A binder for this site on a GrpB family protein from Bacillota faces a chemically mixed surface. Tyrosines, histidines and hydrophobic side chains lie among charges of both signs, and covering a polar group costs it contact with water. The problem is where to offer a polar partner and where simply to fit the shape.

The target sequence: MKVVVTEYNPQWPALFEAEAAHLRRVFGSELLQIHHIGSTSVPGLQAKPIIDIMPVVADIRAVDKLTEKMVELGYEALGEYGIPGRRYFRKGGENRTHHVHVFEVGSADAQRHLAFRDFLRAHPDEATRYGDLKASLARQYPDNIEAYMDGKQEYIQRVEGEALGWVSRS

The starting design, a helical minibinder of 73 residues: MKTLFQALKELKKELKEEAKYFKDDEEFQKIKKMTEILYDAVQINGPLGLSPEAKKQYARIRRMLFNLKHKSY

Modelled complex:
Amino acid sequence: MKVVVTEYNPQWPALFEAEAAHLRRVFGSELLQIHHIGSTSVPGLQAKPIIDIMPVVADIRAVDKLTEKMVELGYEALGEYGIPGRRYFRKGGENRTHHVHVFEVGSADAQRHLAFRDFLRAHPDEATRYGDLKASLARQYPDNIEAYMDGKQEYIQRVEGEALGWVSRS
Amino acid sequence: MKTLFQALKELKKELKEEAKYFKDDEEFQKIKKMTEILYDAVQINGPLGLSPEAKKQYARIRRMLFNLKHKSY
């Protein structure tokens, strides 16, 4: 798999909003919240140009009834795809454009995604450091996703811990 | 500290070695498939592969492998 990291694209929020409008129609009354998450949700953060979207729903099992509508939007429905209590969808095949991560309200994983996003939004120096790390790893390992992921893990783990502590105190 | 991603890489290597003892075992094949899916999920979810639910799934896979390896005596 090729590793692609680009400069922050100010169009990413608009790409999120465009897709979120479609998802809101699909999810209807099941949808409690919908969030732009991941690195493209942080202004100034260098990232893979994949829009990560997190719908939060009242009942995760009700999402299974939406599979046909999600496929009609161009998504591949992957069920939990390894993460219990999640419903995962992806769009764009090998030229991935969107990931949709559906969680039930109260999910710890939803909180981790939001804490990480909100922390980096509030700490531009950390966002710059993370972006520079990712860009450096992508240049060093352009065809080795495993090495790219390895290089990020310690930073992510430390920052996620800081983010969770930060949101609980603020 | 070992990340979930690193732990999954080690598990994949272990499963390659265990295949010579369990290659036709249905439970072993399920363990392999679950491991491959979780490994890919951590990669696809990008920078937050520290999911508590993913860690629980990893622990489940390890328990299944342990039970398989220790049921035959």

All structures and outcomes here were computed, and none was confirmed by experiment. Each mutant was made from the running best, initially the starting design, and compared with it. Mutations always refer to the binder.

The first mutant, S51A, removed a loop hydroxyl that hydrogen-bonded to the target's D109. It came out far behind in the prediction. The binder could no longer be placed reliably on the target, which suggested that this small polar contact helped to anchor it.

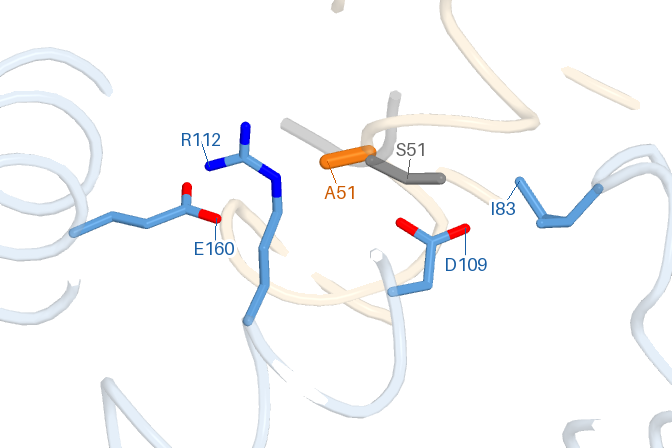
S51A laid onto the earlier design's pose, with the old side chain gray, the new one orange, and target residues I83, D109, R112 and E160 blue. Dashes in these pictures mark polar contacts in a single prediction; only those that persist from model to model count as bonds in the text.

Q57Y replaced a helix 4 glutamine that rested against the target's P84. The mutation was expected to hurt. Again no trustworthy arrangement of the complex emerged, so crowding by the rigid tyrosine ring was only a possible explanation.

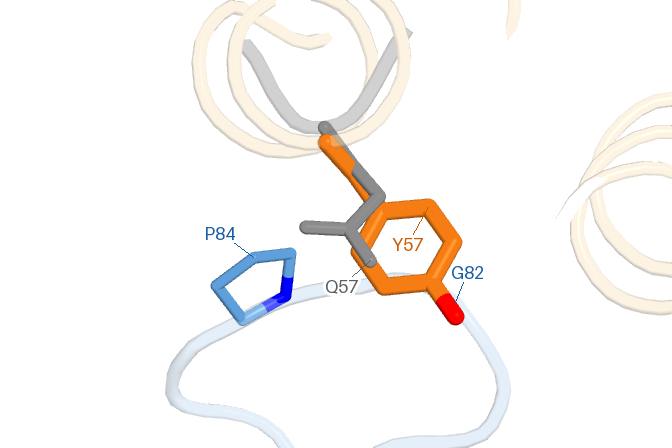
Q57Y beside target residues G82 and P84.

In helix 2, I44E put a charge where isoleucine had lain against the target's Y81, Y88 and H99. The modelled interface improved, and this became the running best. The glutamate still touched Y88 and H99, hydrogen-bonded to Y88 and formed salt bridges with the target's R90 and R96, although the binder's D40 let go of Y81. The two arginines probably repaid the cost of taking a carboxylate out of water.

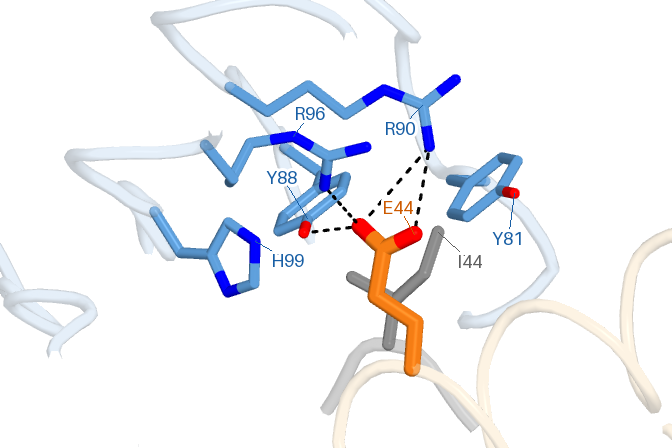
I44E among target residues Y81, Y88, R90, R96 and H99.

The next mutant combined Q6N in helix 1, L38V in helix 2 and E53A in helix 4. L38 had sat against the target's G82, while Q6 only grazed D150 and E53 grazed I83, P84 and D109. The combination was predicted to be deleterious and was dropped. N6 and V38 kept the same partners, and A53 gained contact with P84 and a backbone hydrogen bond to D109. These contacts did not explain the decline.

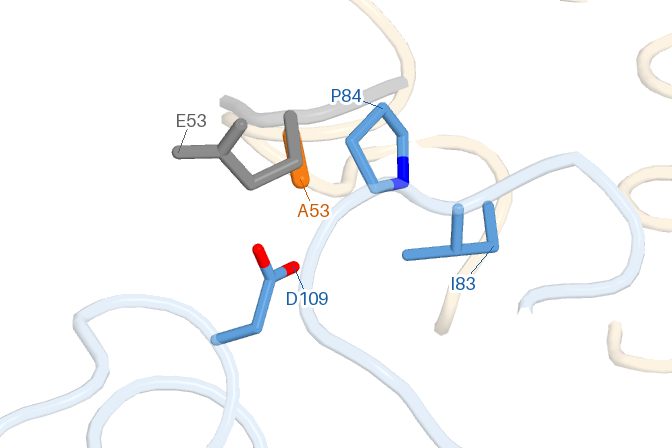
E53A with target residues I83, P84 and D109.

A41S added a hydroxyl to a helix 2 alanine that touched the target's Y81. This mutant came out ahead in the prediction and was carried forward. Serine preserved that contact while hydrogen-bonding to the Y81 backbone and the target's R86, apparently satisfying two polar groups with very little extra bulk.

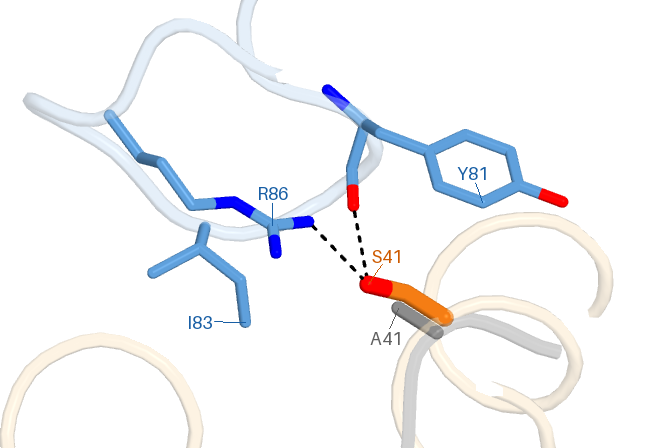
A41S near target residues Y81, I83 and R86.

G46E gave a side chain to a helix 3 glycine that had scarcely reached the target's M149 and Q153. It was expected to be a stronger binder and became the running best. The glutamate hydrogen-bonded to the target's Y130, paired with K152 and lay against I156, while the binder's P47 and L50 gained contacts with E160. Glutamate plausibly suited the spot because its methylenes could cover hydrophobic surface while its tip reached polar partners.

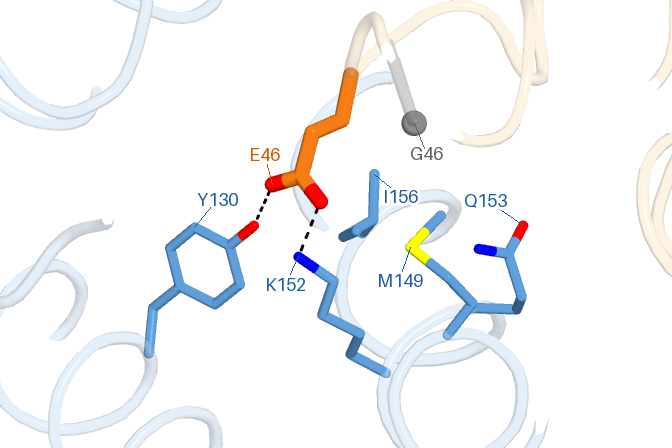
G46E with target residues Y130, M149, K152, Q153 and I156.

S51A was then tried in this new background, again removing the hydrogen bond to the target's D109. The modelled interface deteriorated, and serine stayed. This time the binder held a position on the target, with alanine just brushing D109 and R112. The interactions added in between may have cushioned the loss.

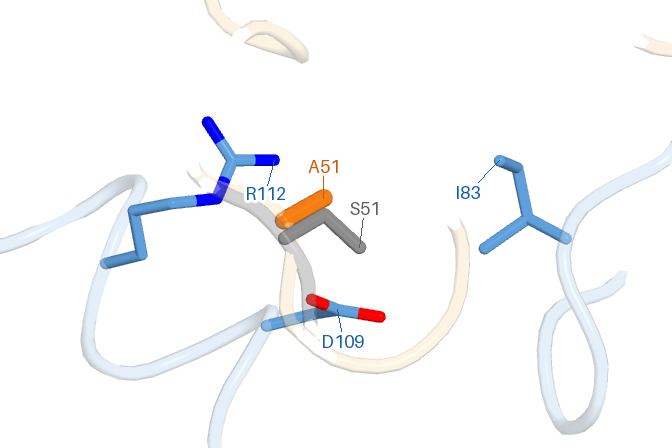
S51A near target residues I83, D109 and R112.

Q43Y, N45W and E53G came together. Q43 in helix 2 had touched the target's I145, and E53 had made only glancing contacts. N45, in the loop after helix 2, had hydrogen-bonded to the target's R86 and Y88 and leaned on H101. The mutant fell behind the running best in the prediction. Y43 spread over the target's M1, I145 and M149, W45 met H101, F103 and H113, and G53 made a backbone hydrogen bond to D109. The extra packing may not have repaid the lost asparagine hydrogen bonds, though no single mutation could be blamed.

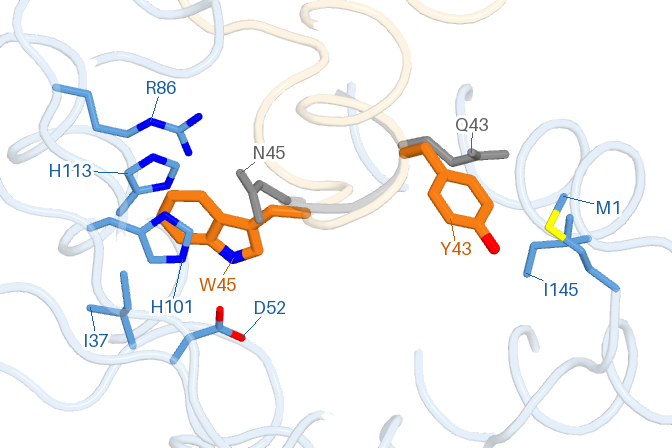
N45W and Q43Y with target residues including M1, R86, H101, H113 and I145.

P47D changed a helix 3 proline that contacted the target's F116 and E160 and hydrogen-bonded through its backbone to R112. It was predicted to be neutral and was not kept. Aspartate retained the backbone bond and added a hydrogen bond to the target's H113, but repulsion from nearby E160 may have cancelled the gain.

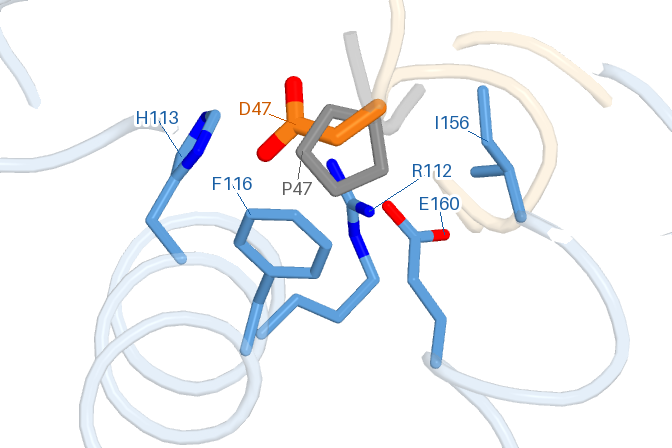
P47D among target residues R112, H113, F116, I156 and E160.

Another mutant carried E44S, N45F and L48V. These replaced the glutamate paired with the target's R90 and R96, the asparagine bonded to R86 and Y88, and a helix 3 leucine touching I83. The prediction was essentially unchanged, so the running best stood. S44 lost the salt bridges, V48 stayed on I83, and F45 settled against the target's I37, G38, D52, H101 and H113. That packing, along with a new salt bridge from the binder's D40 to R90, perhaps offset the polar losses.

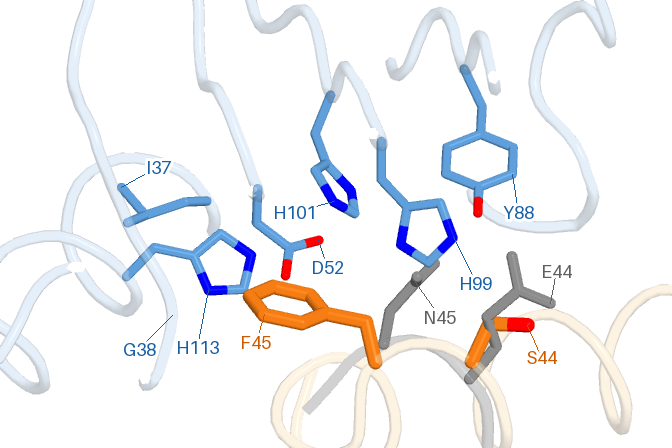
N45F and E44S with target residues including I37, D52, Y88, H99 and H101.

F5L shrank a helix 1 phenylalanine that lay across the target's E146, M149, D150 and Q153. The mutant was expected to be a weaker binder and was set aside. Leucine reached only M149 and Q153, and the binder's K9 and Q43 also lost some packing. The broad ring seemed to cover this target helix better.

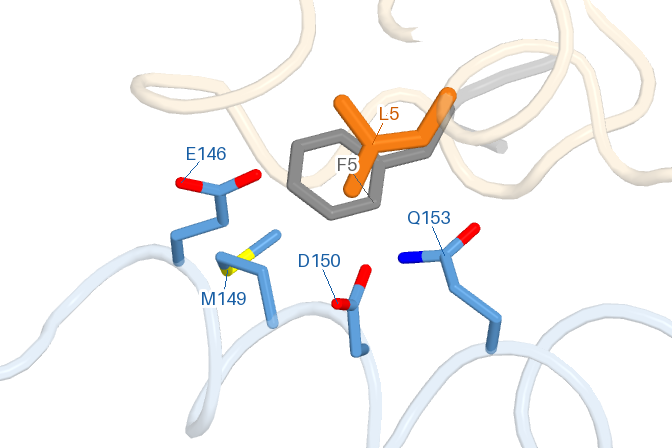
F5L against target residues E146, M149, D150 and Q153.

T3S, P47Q and Q57N altered three separate places. T3, near the binder's N terminus, had touched the target's Q153, P47 had met R112, F116 and E160, and Q57 had rested on P84. Together they were predicted to be beneficial, and all three entered the running best. S3 stayed on Q153. Q47 kept R112 and F116 and hydrogen-bonded to H113, as aspartate had, but without a negative charge. N57 kept P84 and bonded to the backbone of the target's G82. Either new hydrogen bond could have contributed, but neither mutation was tested alone.

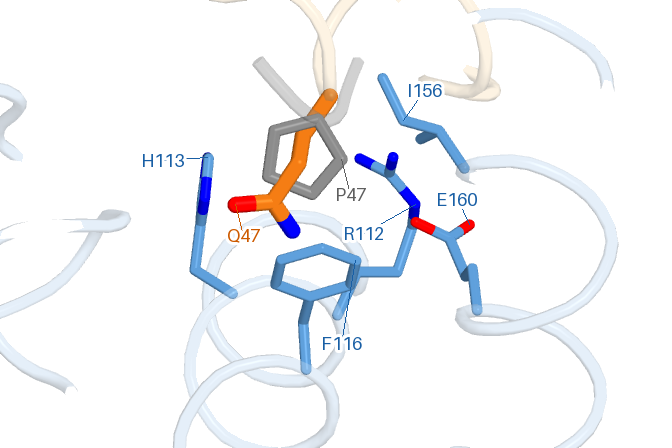
P47Q among target residues R112, H113, F116, I156 and E160.

S41A, E44I and Q47L swapped three polar side chains for hydrophobic ones. On the target, S41 had bonded to Y81 and R86, E44 to Y88, R90 and R96, and Q47 to H113. The mutant came out level in the prediction and was not adopted. A41 touched Y81 and I83, I44 returned to Y81, Y88 and H99, and L47 lay along R112, H113 and F116. Undoing two earlier gains thus carried no clear net cost. Leucine's packing may have compensated, as may new hydrogen bonds from the binder's D40 and E46 to the target's Y81 and S39, respectively.

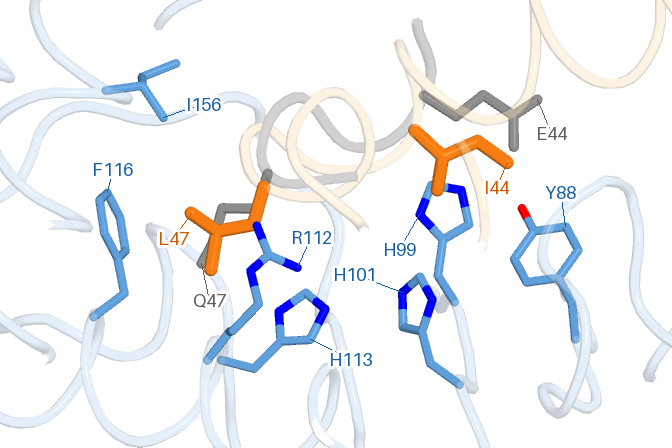
Q47L and E44I with target residues including Y88, H99, R112, H113 and F116.

D40Q removed the charge from a helix 2 residue lying against the target's Y81. Its predicted effect was neutral, and aspartate remained. Glutamine made the same contact, suggesting that charge mattered little here.

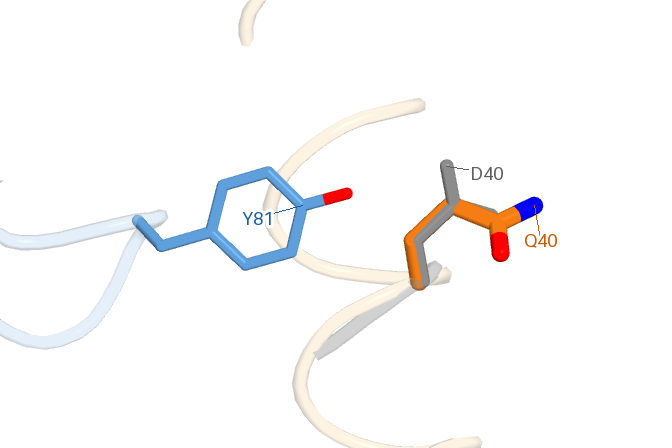
D40Q beside target residue Y81.

L38F enlarged the helix 2 leucine that sat on the target's G82. The modelled interface deteriorated, so leucine was retained. Phenylalanine still touched G82, and the binder's E44 and N45 gained packing while its K9, D40 and E46 lost some. The larger ring may have nudged the binder into a poorer overall fit.

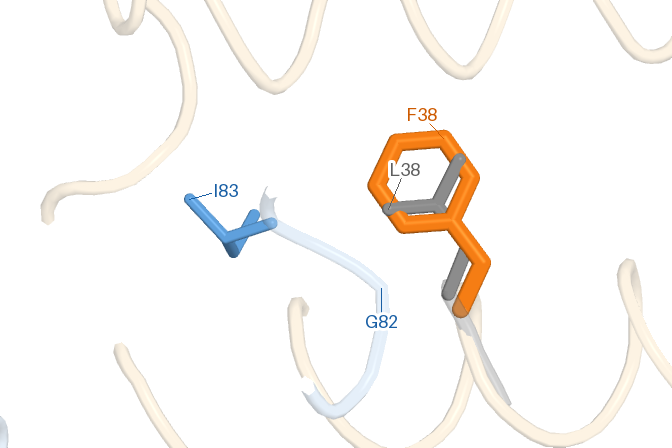
L38F next to target residues G82 and I83.

F5Y, Q47K and P52A were made together. F5 had covered the target's E146 and M149, Q47 had engaged R112, H113 and F116, and P52 in helix 4 had skimmed D109 and R112. This mutant was expected to hurt badly and was discarded. Y5 lay on M149 and Q153, K47 hardly reached R112 and H113, and A52 had no consistent partner. Repulsion between lysine and R112 was a plausible cause, though it could not be separated from the other mutations.

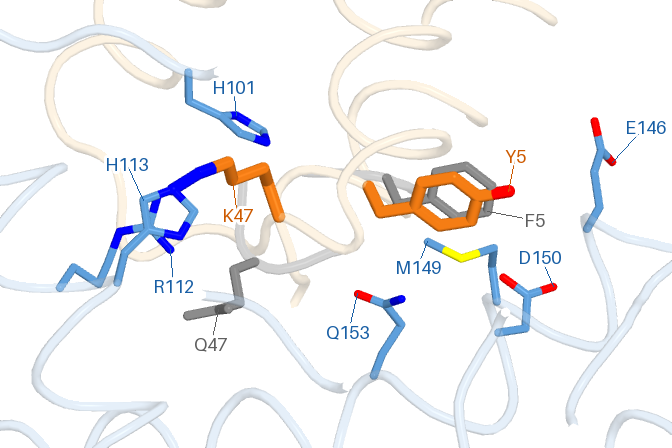
Q47K and F5Y with target residues including R112, H113, E146, M149 and Q153.

The overall best design carried T3S, A41S, I44E, G46E, P47Q and Q57N. It came out far ahead of the start in the prediction, with a confidently modelled interface.

Its sequence: MKSLFQALKELKKELKEEAKYFKDDEEFQKIKKMTEILYDSVQENEQLGLSPEAKKNYARIRRMLFNLKHKSY

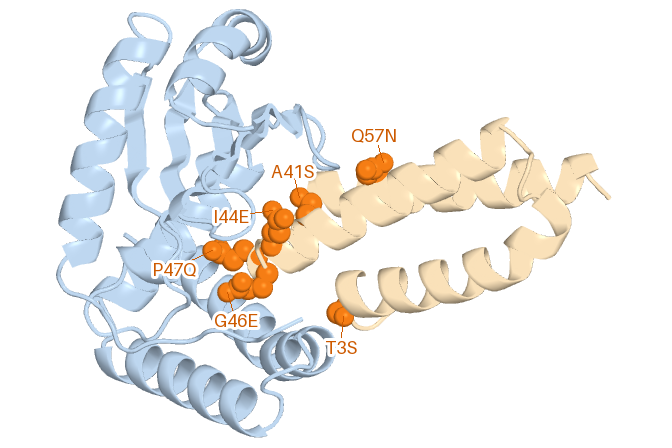
The final complex, with the target pale blue, the binder pale orange and the side chains that differ from the start as orange spheres.

Against this target, the predictions favored well-placed polar groups on the binder: glutamate at 46 for the target's Y130 and K152, serine at 51 for D109, serine at 41 for Y81 and R86, and glutamate at 44 for Y88, R90 and R96. The choices at 41 and 44 each helped when introduced alone, but could be replaced alongside other mutations. For packing, the predictions preferred phenylalanine at binder position 5, over the target's M149, and leucine at 38, against G82. Glutamine at 47, facing H113 and F116, and asparagine at 57, facing G82 and P84, were favored only as part of a group.

The clearest things to avoid were losing the hydroxyl at 51, trimming 5 to leucine, and placing an aromatic ring at 38 or 57. More tentatively, the predictions favored an uncharged side chain at 47, where the target presents both R112 and E160.